Substitutions in a nanobody against a phage transcriptional protein

The target was a phage transcriptional protein from Gammaproteobacteria.

Target sequence: MTAQPTQINLLNHHAAKRLRQLREQMALSRPKFADLLGIPPTTIKNYELGYREIGGGLFLLIANHPDLKQHIDWLLTGQAPSQIAEA

Starting nanobody, numbered sequentially along the chain: QVQLVESGGALVQPGGSLRLSCAASGFTSTDYVMRWYRQAPGKEREWVAGINTRLGTESYEDSVEGRFTISRDDARNTVYLQMNSLKPEDTAVYYCTKRPPRPPPGSGLEYWGQGTQVTVSS

A model of the two together, with the target as the first chain:
Amino acid sequence: MTAQPTQINLLNHHAAKRLRQLREQMALSRPKFADLLGIPPTTIKNYELGYREIGGGLFLLIANHPDLKQHIDWLLTGQAPSQIAEA
Amino acid sequence: QVQLVESGGALVQPGGSLRLSCAASGFTSTDYVMRWYRQAPGKEREWVAGINTRLGTESYEDSVEGRFTISRDDARNTVYLQMNSLKPEDTAVYYCTKRPPRPPPGSGLEYWGQGTQVTVSS
């Protein structure tokens, strides 16, 4: 079993990459992103690097943040919206 | 049609300073994300600094924090990168990018310039 990732491990790997992409495309350092979400920067680091599975609390925080909630579906699934988000 | 033009790259001695400019045309929104990236030969492109106007933030990678300062002049539609205390490790082609803040990563709405060469050498 250690030779093959589970489906959850694979989904988390891709979500961790998308989490980093989101943060960087918003031009935010990990401390600034963490401050925006009200969590420790080390938590962001651990999620992005795959040291820990992304906790459901992070997704809840993003889904309920006025500047981030438009990204929750993409973060969870990798599917981008077909339209440009409201400016 | 959006165009970004970087300028200000030069050859400079270690410890010196440079100011890079990224002038944009055709991008009319006052809400944007603009980022500076750099790429040294044989290395991956790395993020350096950025402005997120919707969030009111300026952010820096650890290796340049305290030495580089990003700023904006909206009347000229230009973003600047002031680079102080330059080191040979800062040698790279510097690129600017600009995008609207809301579309997700990978949406194809990020615009790139051609790059400007910074060389730090004695």
């Amino acid at each position: 079993m250690t030779a093959q990732p589970t489906q959850i491990n694979l989904l988390n790997h891709h979500a961790a990459k998308r989490l980093r992409q989101l943060r960087e495309q918003m031009a935010l350092s990990r401390p600034k992103f963490a401050d925006l979400l009200g969590i420790p920067p080390t938590t962001i680091k651990n999620y992005e690097l795959g040291y820990r599975e992304i906790g459901g609390g992070l997704f809840l925080l993003i889904a309920n943040h006025p500047d981030l909630k438009q990204h929750i579906d993409w973060l969870l699934t990798g599917q981008a919206p077909s339209q440009i988000a409201e400016a | 049609q959006v165009q970004l033009v970087e300028s200000g790259g030069a050859l400079v001695q270690p410890g010196g300073s440079l100011r890079l400019s990224c002038a944009a045309s055709g991008f009319t929104s006052t809400d944007y994300v603009m980022r500076w990236y750099r790429q040294a030969p044989g290395k991956e492109r790395e993020w350096v600094a950025g402005i997120n106007t919707r969030l009111g933030t300026e952010s820096y990678e650890d290796s340049v924090e305290g030495r580089f300062t990003i700023s904006r002049d909206d009347a000229r539609n230009t973003v600047y990168l002031q680079m102080n205390s330059l080191k040979p490790e800062d040698t790279a082609v510097y690129y600017c990018t600009k995008r609207p803040p809301r579309p997700p990563p990978g949406s194809g709405l990020e615009y790139w310039g051609q790059g400007t060469q910074v060389t730090v050498s004695s």

Every structure and binding outcome below was predicted from a modelled interface, and none was measured.

The first variant combined R35->Y in CDR1 with L55->H and S59->T in CDR2, and it ranked far lower than the starting nanobody. R35 had hydrogen-bonded to the backbone of target E24, and S59 to that of A27 and S29, while L55 lay against target L28, L36 and D67. The variant could not be placed reliably, so its contacts were unknown and no one substitution could be blamed.

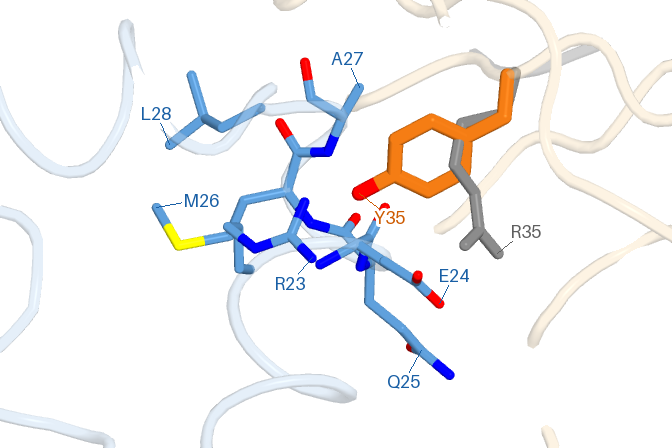
R35->Y overlaid on the earlier pose near target E24, Q25 and A27, with the old side chain gray, the new one orange and target residues blue. Only one of the repeated predictions is pictured each time, with dashes for its possible hydrogen bonds; some don't hold up in repeat predictions, and the text doesn't count them.

With R35->F, L55->R and the CDR3 substitution R99->H, the modelled interface deteriorated sharply. Both original arginines had donated hydrogen bonds, R35 to the target's E24 backbone and R99 to its Q25. No dependable pose emerged. Losing these long polar side chains may have hurt, as may putting a charge beside the target's leucines.

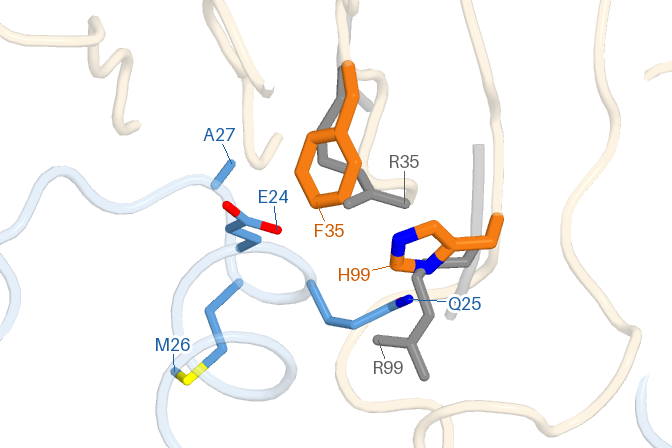
R35->F and R99->H beside target E24, Q25, M26 and A27.

T57->V in CDR2 left predicted binding essentially unchanged. Valine, similar in shape to threonine, kept the contact with target L28 and added one with K32. The hydroxyl therefore seemed dispensable, but the starting nanobody remained the parent sequence.

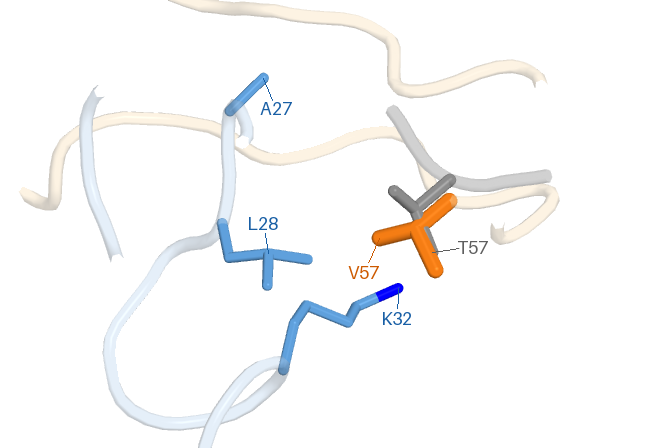
T57->V with target A27, L28 and K32.

N52->E, also in CDR2, was predicted to weaken binding greatly. Asparagine had formed a hydrogen bond to the backbone of target M26, and the glutamate variant had no trustworthy pose. Glutamate is longer, negatively charged and unable to donate a hydrogen bond, so it probably could not replace a small amide held against the main chain.

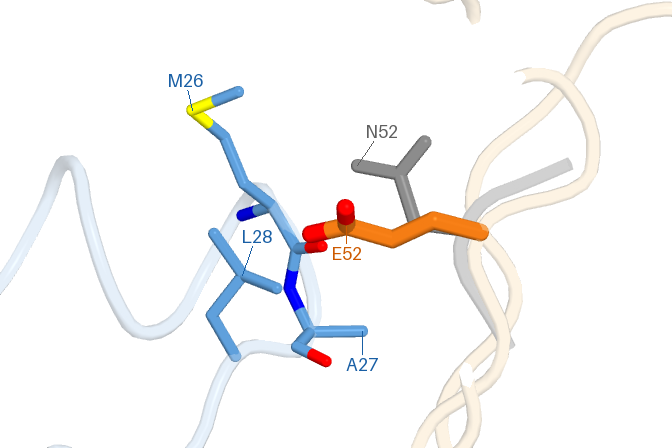
N52->E superposed on the earlier pose, with target M26, A27 and L28.

A variant carrying N52->V and the CDR3 substitutions R99->Y and P104->G underperformed badly in silico. It removed the side chains bonded to target M26 and Q25, along with a proline ring that had rested on target W74, A80 and P81. Valine offers no polar group, and glycine tends to loosen a loop, but without a reliable pose these remained only possible causes.

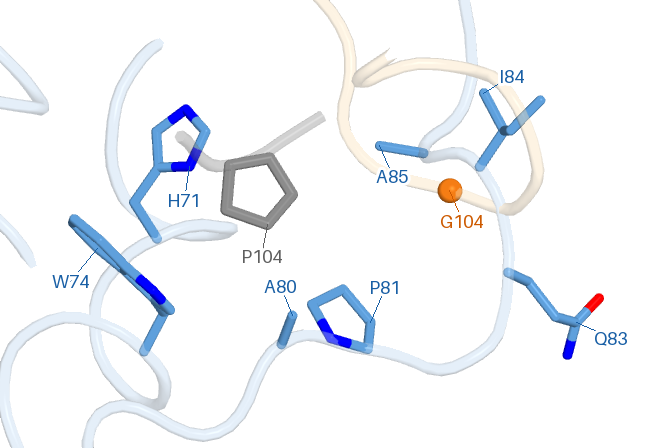
P104->G overlaid on the earlier pose, near target W74, A80 and P81.

The modelled interface improved when R102->S, P103->A and P105->S were made together in CDR3. P105 had lain against target Q21, L22, Q25 and W74. Serine kept the W74 contact, hydrogen-bonded to Q25 and H71, and also bonded to H71 through its backbone. Unlike proline, serine has both a hydroxyl and a backbone NH, which plausibly suited this partly polar site.

Position 102 gave up its contact with target A85 and only grazed Q70, while 103 stayed marginal. The hydrogen bonds from binder R35 and R99 were lost, suggesting that neither was indispensable. Although the gain could not be assigned to one substitution, all three entered the parent sequence.

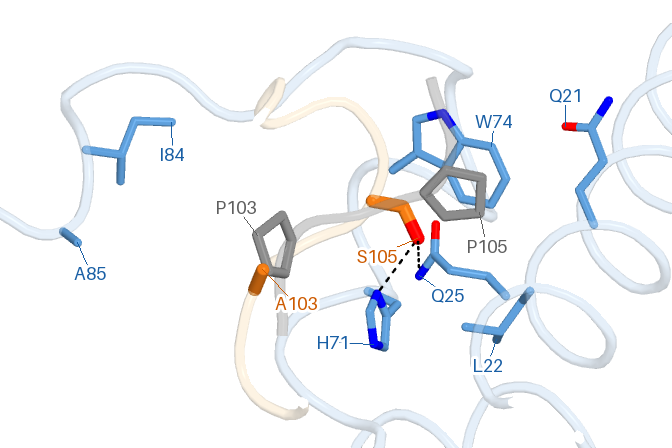
P105->S and P103->A with target Q21, L22, Q25, H71 and W74.

P101->A in CDR3 outperformed the new parent sequence in silico and was kept. Both residues merely brushed target Q70, and binder T57 lost a contact with target K32, so the contacts did not explain the gain. Removing the proline may have let the loop settle more favorably.

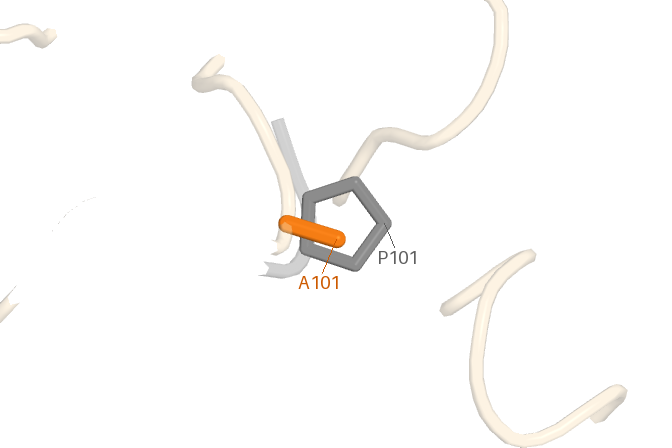
P101->A, with no target residue near enough to be drawn.

S102->Y in CDR3 ranked about level with the parent sequence and was not adopted. Serine had scarcely reached target Q70, whereas tyrosine lay against E86 near the target's C terminus. An extra contact with this end of the chain apparently added little.

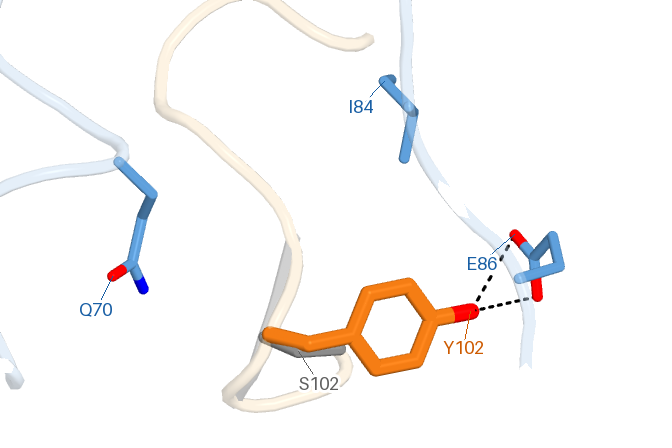
S102->Y with target Q70, I84 and E86.

When S59->T was made alone in CDR2, the modelled interaction became much weaker. Serine had bonded to the backbone of target A27 while sitting against L28, and the variant could not be positioned with confidence. Threonine retains the hydroxyl but adds a methyl branch, which suggested too little room against this target loop. That substitution might also have sufficed to spoil the first variant.

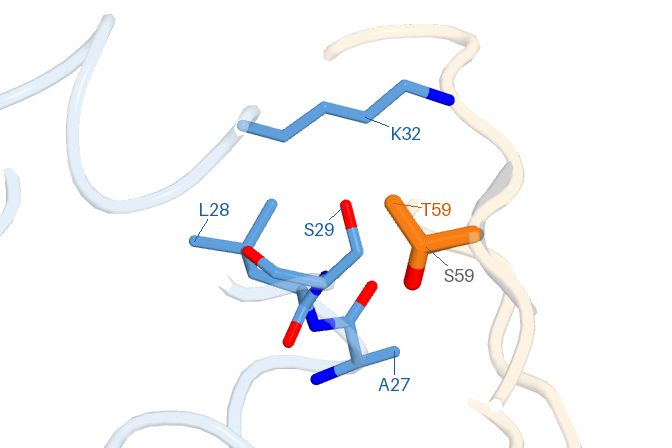
S59->T superposed on the earlier pose, with target A27, L28, S29 and K32.

R54->N in CDR2, joined by A103->Y and S107->Y in CDR3, ranked far lower. The salt bridge from R54 to target D67 became a hydrogen bond. The tyrosines replaced residues that had hardly met the target, with both reaching its I84 and Y107 also its Q83. Meanwhile, binder R99 lost its packing against target Q25, and P104 against Q70. Bulky rings may have drawn CDR3 toward the target's tail at the expense of more useful contacts, though the lost charge pair could also have contributed.

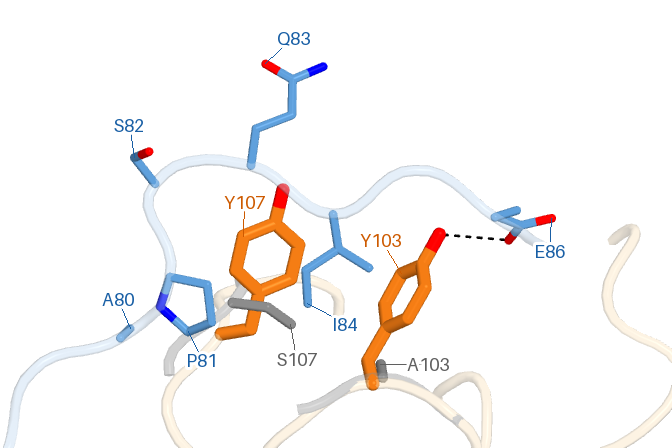
A103->Y and S107->Y with target A80, P81, Q83 and I84.

The CDR2 substitutions G50->E, N52->H and S59->R were together predicted to weaken binding severely. G50 had lain just within reach of target A27, while N52 and S59 bonded to the backbone of M26 and A27. No credible pose was found. Every replacement was larger, so crowding along this stretch of main chain was a reasonable inference.

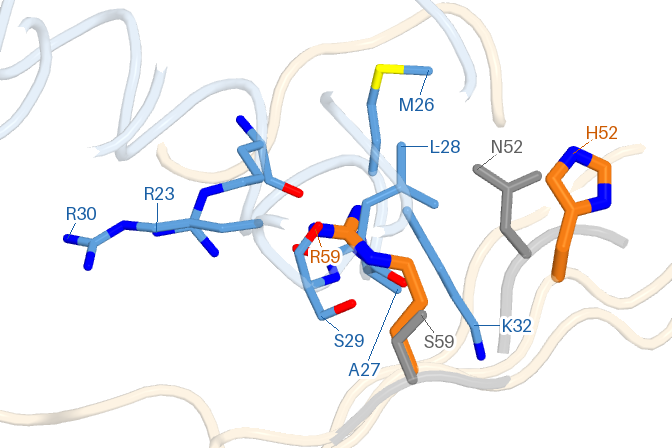
S59->R and N52->H overlaid on the earlier pose, near target M26, A27, L28 and S29.

Pairing V33->I in CDR1 with E110->D in CDR3 made the modelled interaction stronger, and both joined the parent sequence. Isoleucine covered target M26 and A27 as valine had, and aspartate preserved glutamate's hydrogen bond to target Q25. The salt bridge between binder R54 and target D67 disappeared. These contacts gave no clear reason for the gain, which might have come from fuller nonpolar packing at 33, a shorter and less flexible acceptor at 110, or both.

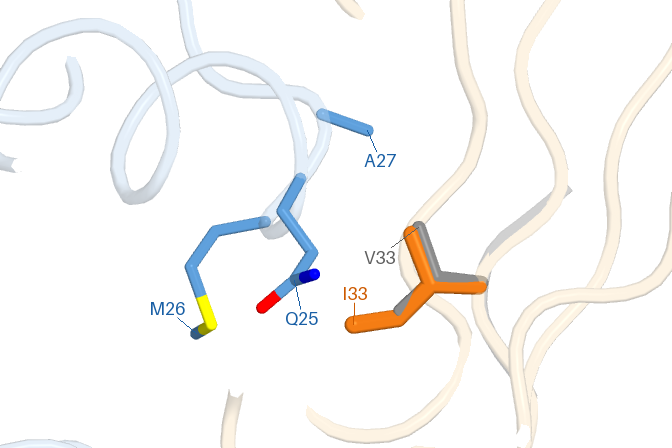
V33->I beside target Q25, M26 and A27.

I33->M in CDR1, with A103->H and P104->F in CDR3, underperformed in silico. Methionine kept the contact with target M26 but lost A27, and histidine found no consistent partner. Phenylalanine spread over target H71, W74, A80 and P81, where proline had met Q70 and P81. However, binder S105 lost its backbone bond to H71, and L55 and R99 lost contact with target D67 and Q25, respectively. The broader aromatic contact seemed not to offset these losses.

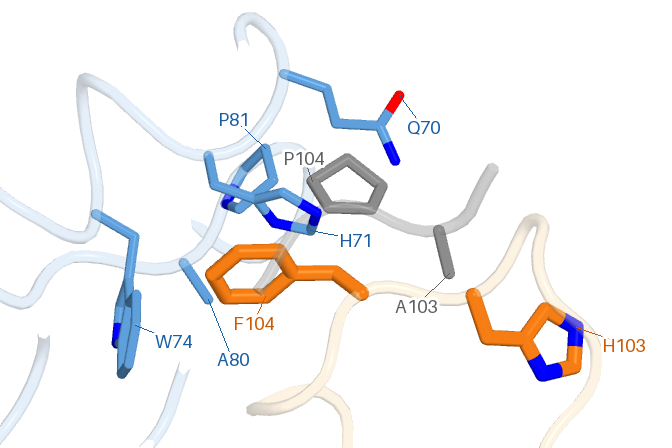
P104->F and A103->H with target Q70, H71, W74, A80 and P81.

After G50->K alone in CDR2, the modelled interface deteriorated drastically. Glycine had made only glancing contact with target A27, and the lysine variant had no reliable placement. The value of glycine probably lay in the space it left for the target loop, which a long, charged side chain would occupy.

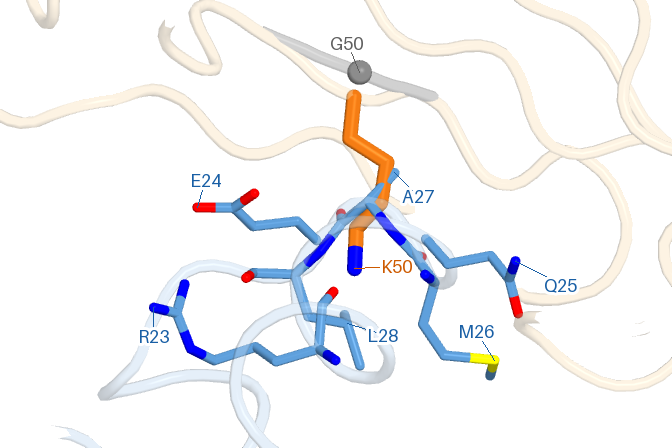
G50->K superposed on the earlier pose, with target R23 through L28.

A variant with T30->S in CDR1, E58->I in CDR2 and the reversion S105->P in CDR3 ranked lower. Position 30 had no stable contact either way, and 58 kept its backbone bond to target K32. Proline still lay against target Q25 and H71, but serine's hydrogen bonds vanished, as did the bond from binder D110 to Q25, although R99 gained one to that residue's backbone. This pointed to position 105 as the likeliest cause without isolating it.

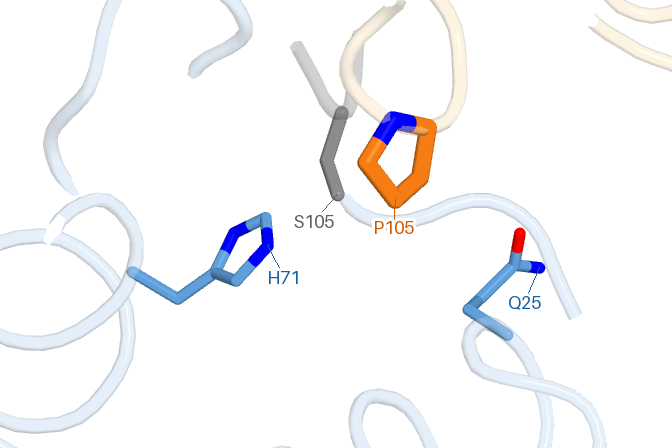
S105->P near target Q25 and H71, with the old binder laid onto the new pose.

T57->L and S59->N in CDR2, combined with G106->W in CDR3, were predicted to weaken binding substantially. T57 had only skimmed target A27 and L28, and G106 had skimmed W74 and A80. The new pose was too uncertain to interpret. Replacing S59, with its bond to the A27 backbone, was a plausible cause given the threonine result, but the other enlarged side chains could also have interfered.

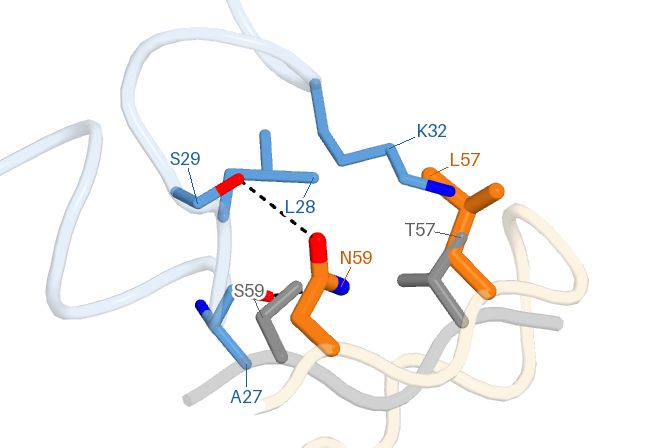
S59->N and T57->L with target A27, L28, S29 and K32.

With G50->D, R54->S and S59->D in CDR2, the modelled interaction became far weaker. R54 had by then been peripheral, just reaching target D67 and Q70, whereas G50 and S59 both faced A27. No pose could be trusted, but carboxylates at those two positions would probably have crowded the loop and been costly to bury.

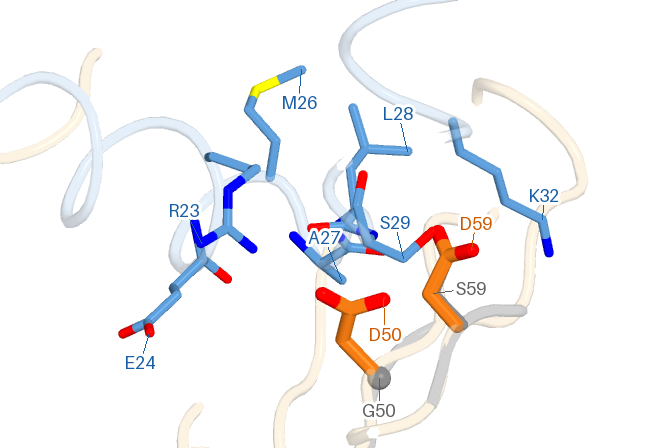
S59->D and G50->D overlaid on the earlier pose, near target M26, A27, L28 and S29.

The best design carried V33->I, P101->A, R102->S, P103->A, P105->S and E110->D. It ranked far higher than the starting nanobody, and its interface was predicted with moderate confidence.

Final sequence: QVQLVESGGALVQPGGSLRLSCAASGFTSTDYIMRWYRQAPGKEREWVAGINTRLGTESYEDSVEGRFTISRDDARNTVYLQMNSLKPEDTAVYYCTKRPASAPSGSGLDYWGQGTQVTVSS

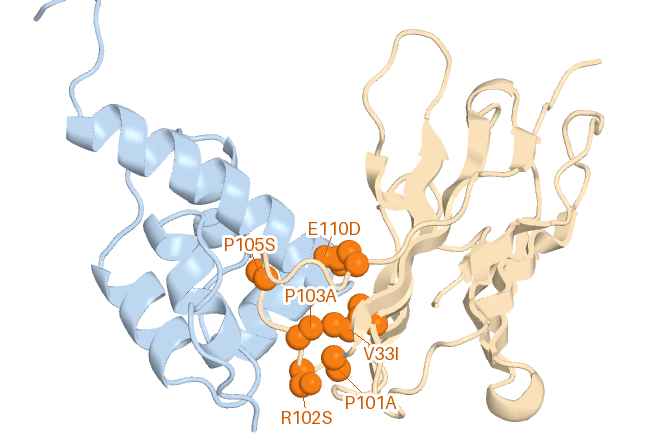
The whole final complex, with the target pale blue, the binder pale orange and side chains differing from the start shown as orange spheres.

The predictions favored a binder that fitted closely around target M26 through S29. This meant glycine at binder position 50 and compact hydrogen-bonding side chains, N52 and S59, against the target backbone. Every variant that enlarged one of these ranked far lower, including a single substitution at each. Around them, I33, framework W47 and L55 supplied nonpolar packing, R35 and R99 lay against target Q25, and the backbone of E58 bonded to target K32.

In CDR3, the predictions favored small residues and fewer prolines. In the final model, A101 made a backbone bond to target Q70, S105 bonded to Q25 and H71 beside W74, and D110 also bonded to Q25, while the retained P104 rested on Q70 and P81. The changes to avoid were added bulk or charge at 50, 52 and 59 and, less certainly, proline at 105. No variant that added aromatic rings to CDR3 ranked higher, even when those rings reached more of the target.